The target was a bacterial DUF86 domain-containing protein.

Target sequence: MNAKQRQLRHVDYIEHILDATRQVHSYIAGTTKEVFMQDRKTQDAVILKILVIGEAAAQILGEHGTFAQQRSDIPWNQMKGMRNRMVHGYFETNLDLVWETVQVFLPDLERKLQQADPAEGESKSDLQ

Starting nanobody, numbered sequentially like the target: EVQLVESGGRLVRTGGSLRLSCAASGYTGNILGSGWFRQAPGKEREVVAAIHMRGGYTWYADSVKGRFTISRDNAKNTVYLQMNSLKPEDTAVYYCARAYLALSLKLEEEDYAYWGQGTQVTVSS

Co-folded model of the target and the binder:
């Protein structure tokens, strides 16, 4: 059991999600779907960050369930499930699905997390 | 807010065909997955078919492969289930559902964010 992970606040996990999302955007900046489908290093890097996003969501659900419930506009359970499904997404047809997720879901997620003010430490201070 | 409304359920005879529709209202441009589920009396709800809304990739349960076809019309914001060669065991309430994420061909029930109210399909002997 990782004691450091048990000490993390929900804002720390949200920053992990935002950082992973920004890294994905950087990895595919200026590329096309056709180039992505031929670039195994970039595919693997993107898949890793999607798994990081899913793990952070699982931690928020397990350690910060009240916050997750307050932010039901964020699909926490589906994000947690994302890492579990990636085994099939690593193969041929699932790389197309990965590309679509990066193009559609991740920008939407980033916008929601920034609008919900999850980067403010004041949420923890309000708990006293 | 996305709302889903199923239609087309009715009584049909064994061997018959039926098409279900699932119309969505609200913004769905960020919703990547769609599926049909069914729940027969006394049984757990099960996924029957799924489709990726952008890529068009489909998945079917073994019990319906070759008989059912899921399709979409993105212009009408509608997903369909064409059911052919119907059997009495296909009798169920059919639900459509939409998911934000579709990283695999088959999604679990928990992966769906929006659900319709259901439409009854009854296949008589």

All structures and binding effects were computed predictions; none was measured.

The first step, Asn30→Arg in the binder's CDR1, lowered predicted affinity. The asparagine had rested against target Asp108 and hydrogen-bonded to it. Arginine might have been expected to pair with that acid, but it could not be placed reliably, so a poor fit of the longer side chain remained a conjecture. The starting design stayed as the baseline, the best design so far.

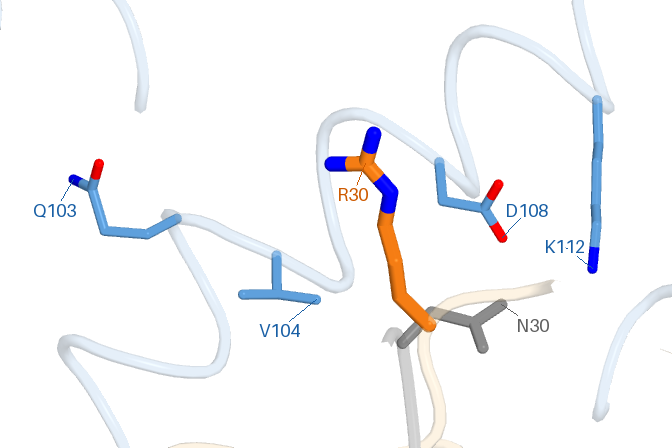
Asn30→Arg is shown with the old side chain in gray, the new one in orange, and target Gln103, Val104, Asp108 and Lys112 in blue. These views use one predicted model apiece and draw its polar contacts as dashes; the text follows the consensus of the predictions, so the two can differ.

Leu32→Ile, also in CDR1, was predicted to be neutral. Leucine had lain against target Thr101 and Val104, whereas isoleucine met Glu100 and Thr101. Elsewhere, binder Ala102 gained a backbone hydrogen bond to target Thr101 and binder Leu103 reached target Ile50, while CDR2 lost contacts with target Val104 and Leu97. These changes apparently balanced, and leucine was retained.

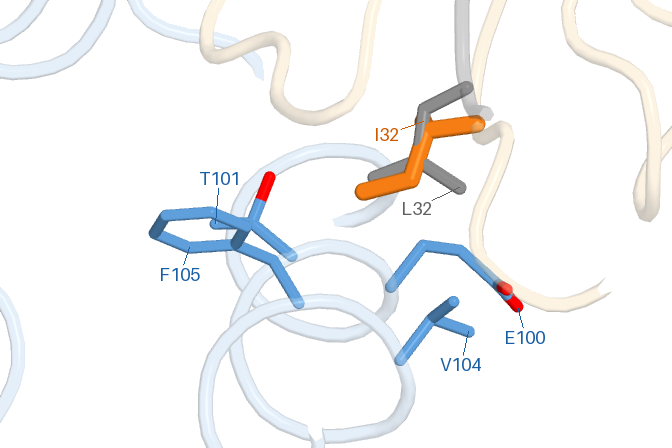
Leu32→Ile is shown beside target Glu100, Thr101, Val104 and Phe105.

The next step combined Leu32→Tyr with Glu108→Asp in CDR3, and computed binding went down. The leucine had touched target Thr101 and Val104, and the glutamate target Arg85. Neither replacement had a dependable modelled position, so the cost of a bulkier ring could not be separated from that of a shorter acid. Both were discarded.

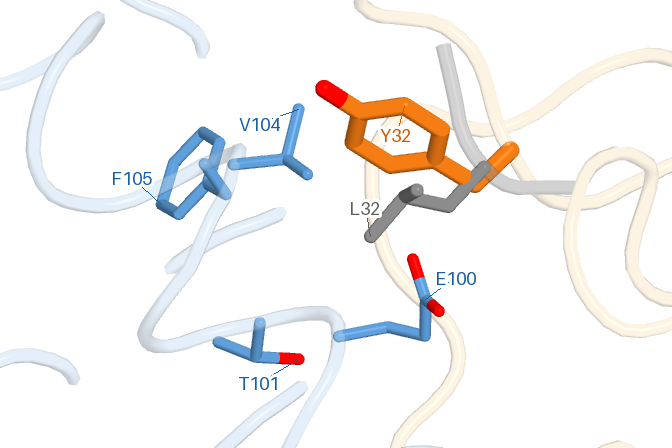
Leu32→Tyr is drawn with target Glu100, Thr101, Val104 and Phe105.

Tyr100→Leu in CDR3 was predicted to be beneficial. Like tyrosine, leucine sat against target Pro75, in a loop, and Phe105, in a helix. Binder Ala102 gained a backbone hydrogen bond to target Thr101, and binder Ser104 met target Glu92, although some packing on target Met79, Asp96 and Asp108 was lost. A smaller, wholly nonpolar side chain may have suited this hydrophobic patch and let the neighboring residues settle. This variant became the baseline.

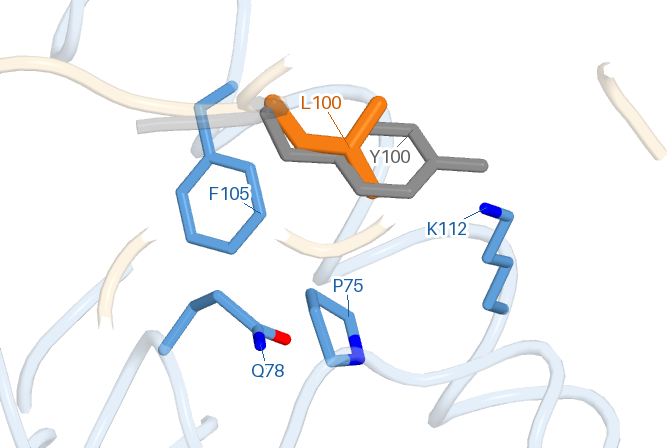
Tyr100→Leu is shown near target Pro75, Gln78, Phe105 and Lys112.

With Leu100→Trp and Asp111→Ser together in CDR3, predicted affinity was much lower. The leucine had covered target Pro75 and Phe105, and the aspartate had formed a salt bridge with target Arg85. The placement of both new residues was uncertain. Tryptophan may have been too large, and uncharged serine could not supply an ion pair, but their shares of the loss were unknown. Neither was kept.

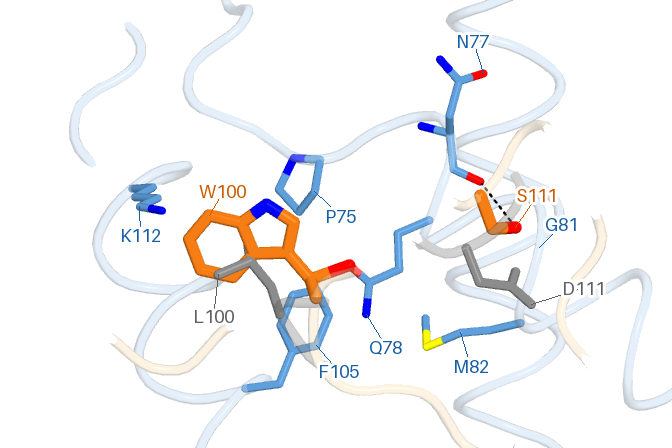
Leu100→Trp and Asp111→Ser appear with target residues including Pro75, Gln78, Gly81 and Phe105.

Met53→Arg in CDR2 made computed binding go up. Methionine had made no consistent contact with the target, whereas arginine formed a salt bridge with target Glu100. Binder Tyr57 also gained packing and a hydrogen bond with target Asp96, while binder Arg54 lost touch with target Val104. The likely benefit was that a previously unused position now offered a positive charge to an acid on the helix. Arg53 was carried forward.

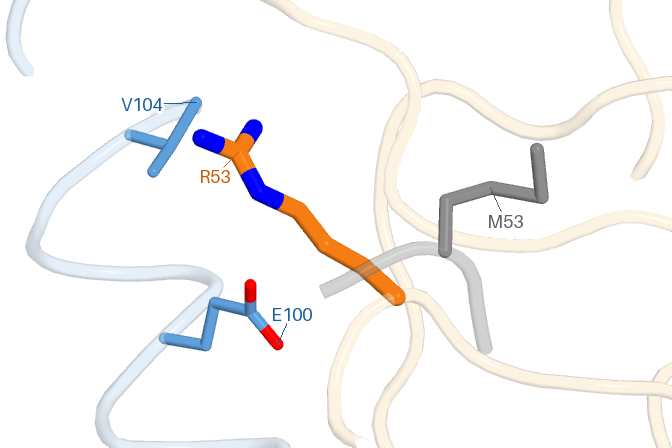
Met53→Arg is shown beside target Glu100 and Val104.

The variant combining His52→Phe in CDR2 with Ser104→Thr in CDR3 was superior by the score. Phenylalanine lay against target Leu97 as histidine had, presenting a less polar ring to that aliphatic side chain. Serine had only grazed target Glu92, Asn94 and Leu97 in the baseline, while threonine, with its extra methyl group, packed against Glu92. Binder Glu110 lost its hydrogen bond to target Asn84. Either substitution, or both, could have produced the gain, and both entered the baseline.

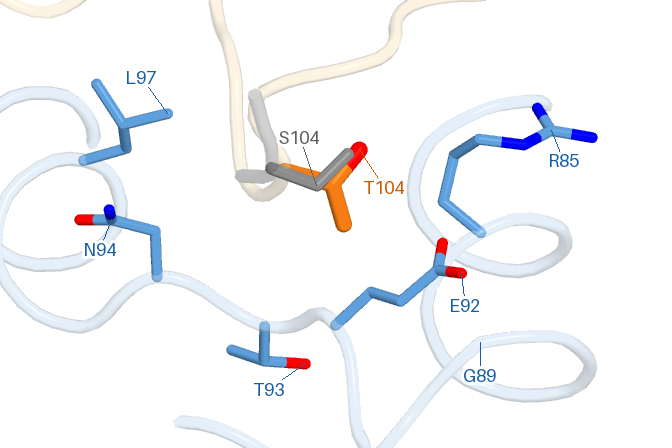
Ser104→Thr is drawn among target residues including Glu92, Thr93, Asn94 and Leu97.

Predicted affinity was higher after Leu101→Ile in CDR3. Isoleucine preserved the contacts with target Gln78, Met82 and Phe105 and added Met79. Binder Glu110 recovered its hydrogen bond to target Asn84, and binder Ala102 took over from binder Leu105 in packing against target Leu97. Because the two side chains are isomers, shape was the probable explanation: branching nearer the backbone seemed to fit this largely hydrophobic surface more closely. Ile101 was adopted.

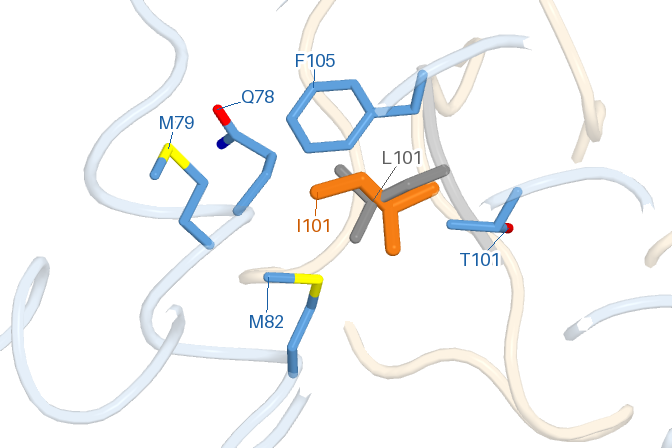
Leu101→Ile is shown with target Gln78, Met79, Met82, Thr101 and Phe105.

Leu105→Trp, further along CDR3, was predicted to be deleterious. Leucine had merely brushed target Glu92, Asn94 and Leu97. Tryptophan lay against Glu92 and Asn94 and made a main-chain hydrogen bond with the Glu92 backbone, while binder Arg53 lost its packing against target Glu100. The contacts did not readily explain the decline, a reminder that added contact need not be favorable. The baseline kept leucine.

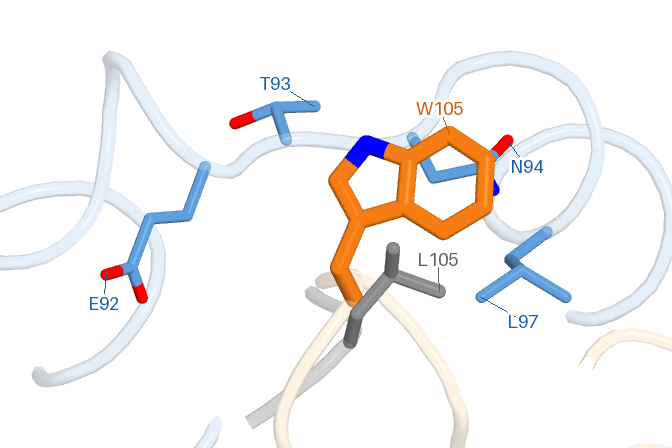
Leu105→Trp appears beside target Glu92, Thr93, Asn94 and Leu97.

Glu110→Tyr in CDR3 left computed binding about the same. Glutamate had made a salt bridge with target Arg85, a hydrogen bond to Asn84 and a backbone hydrogen bond to Gln78. Tyrosine instead rested on target Gly81 and Asn84. Target Arg85 gained a hydrogen bond from the backbone of binder Lys106 but lost packing with binder Glu108 and Asp111. The new interactions seemingly compensated for the old, and the substitution was not adopted.

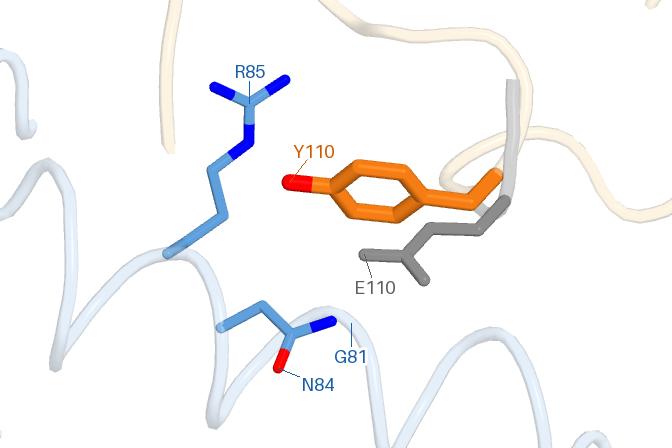
Glu110→Tyr is shown with target Gly81, Asn84 and Arg85.

A step pairing Glu108→Ala with Asp111→Ala in CDR3 gave a variant that was inferior by the score. Both acids had lain against target Arg85, and Asp111 had formed a salt bridge with it. The alanines made only glancing contact, Ala108 with target Arg85 and Ala111 with target Gln78. Removing negative charge and packing around the arginine probably caused the loss, though neither position was tested alone. Both acids were retained.

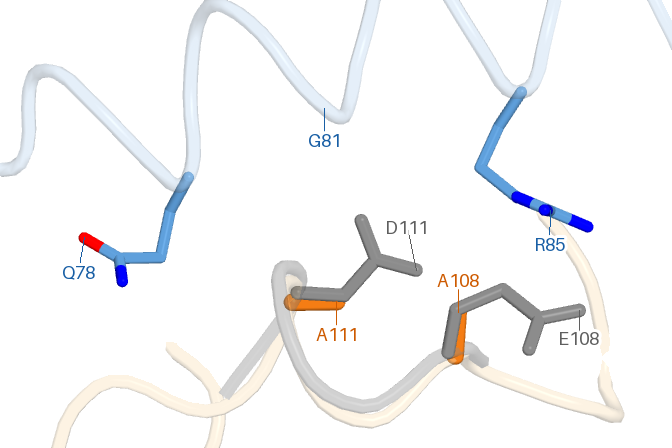
Glu108→Ala and Asp111→Ala are drawn with target Gln78, Gly81 and Arg85.

Predicted affinity was essentially unchanged by Arg54→Asn in CDR2. Arginine had leaned on target Glu100 while sitting near the like charge of target Lys33. Asparagine kept that packing and hydrogen-bonded to Lys33, to the backbone of target Asp96 and, through its own backbone, to Glu100. The exchange looked favorable, but the cost of removing water from these polar groups may have cancelled the benefit. Arg54 stayed in the baseline.

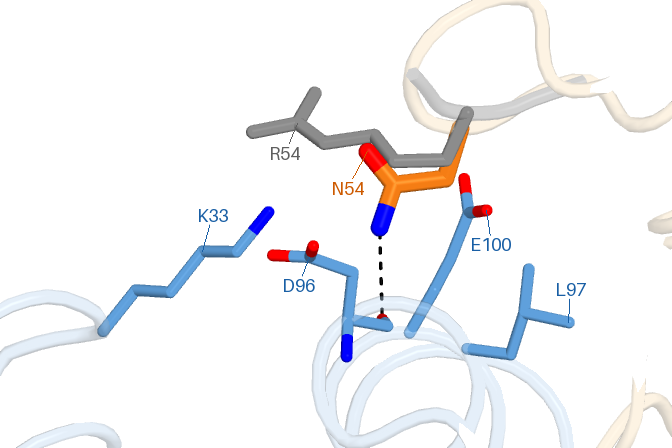
Arg54→Asn is shown near target Lys33, Asp96, Leu97 and Glu100.

When Leu32→Tyr was made alone in CDR1, computed binding went down sharply. In this baseline, leucine had contacted target Glu100, Thr101 and Val104; tyrosine no longer met Thr101. CDR3 was affected too, as binder Ala102 lost contact with target Leu97 and binder Tyr112 lost its backbone hydrogen bond to target Gln78. Given that isoleucine had been tolerated, the site seemed to suit a compact aliphatic residue, with the long aromatic side chain perhaps shifting the binder on the helix. Leucine was kept.

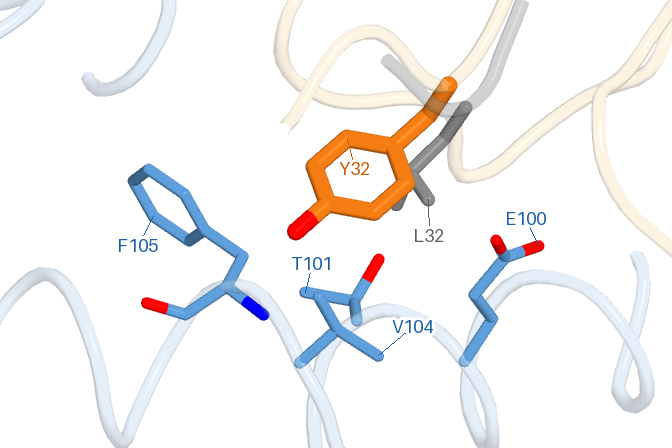
Leu32→Tyr appears with target Glu100, Thr101, Val104 and Phe105.

Leu100→Met in CDR3 was predicted to be neutral. Methionine touched target Pro75 just as leucine did, although the backbone hydrogen bond from binder Tyr112 to target Gln78 disappeared. A flexible nonpolar side chain of similar volume appeared to serve equally well, and the baseline was left unchanged.

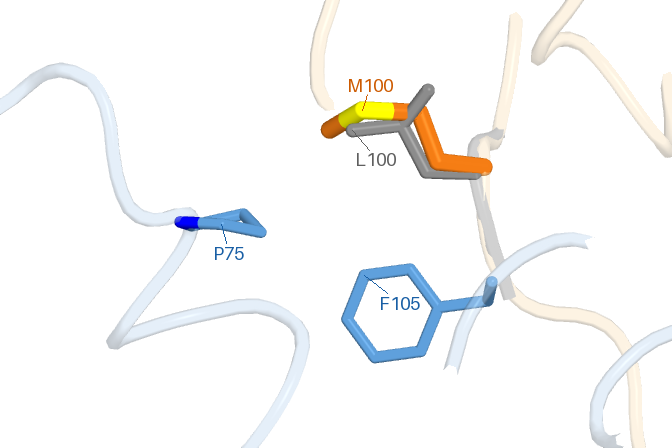
Leu100→Met is shown beside target Pro75 and Phe105.

Tyr57→His in CDR2 gave a variant about equal to the baseline by the score. Tyrosine had packed against target Asn94 and Asp96 and hydrogen-bonded to the latter. Histidine kept both interactions with Asp96 but gave up Asn94, and binder Arg53 lost its packing against target Glu100. A ring able to donate a hydrogen bond to the aspartate may have been sufficient here. Tyrosine was retained.

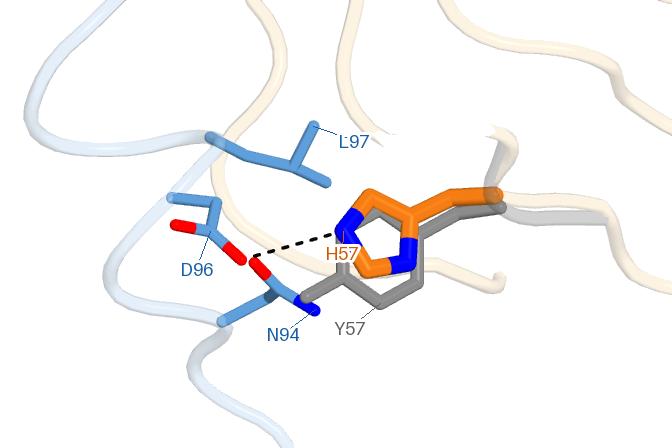
Tyr57→His is drawn with target Asn94, Asp96 and Leu97.

The best design overall carried His52→Phe, Met53→Arg, Tyr100→Leu, Leu101→Ile and Ser104→Thr. Its predicted affinity was much higher than that of the starting nanobody, and its interface was modelled with confidence.

Final sequence: EVQLVESGGRLVRTGGSLRLSCAASGYTGNILGSGWFRQAPGKEREVVAAIFRRGGYTWYADSVKGRFTISRDNAKNTVYLQMNSLKPEDTAVYYCARALIALTLKLEEEDYAYWGQGTQVTVSS

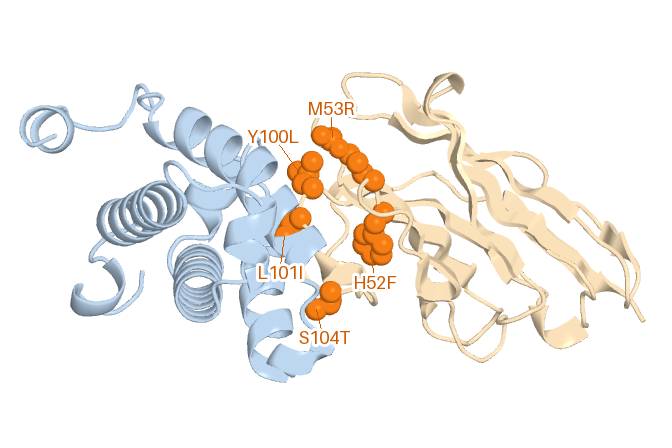
The final complex is shown with the target in pale blue, the binder in pale orange, and the side chains that differ from the start as orange spheres.

Against this target, the predictions favored a hydrophobic CDR3 center flanked by complementary charges. At the center, they preferred a medium-sized nonpolar residue, leucine or methionine, at binder position 100 against target Pro75, and isoleucine at binder position 101 against target Met79, Met82 and Phe105. Binder Ala102 and Leu103 were never varied, but both made backbone hydrogen bonds, and Leu103 lay among target Ile50, Met82, Met86, Val98 and Thr101. In CDR1, leucine or isoleucine suited position 32.

Around that center, the predictions favored binder Arg53 opposite target Glu100, acids at binder positions 108 and 111, judged as a pair, near target Arg85, and the combination of binder Phe52 and Thr104 against target Leu97 and Glu92. Binder positions 54, 57 and 110 each tolerated the alternative tried. The binder changes to avoid were arginine at 30, tyrosine at 32, tryptophan at 105, large aromatic rings at 100 (tryptophan was tested there only in combination), and the joint removal of the acids at 108 and 111.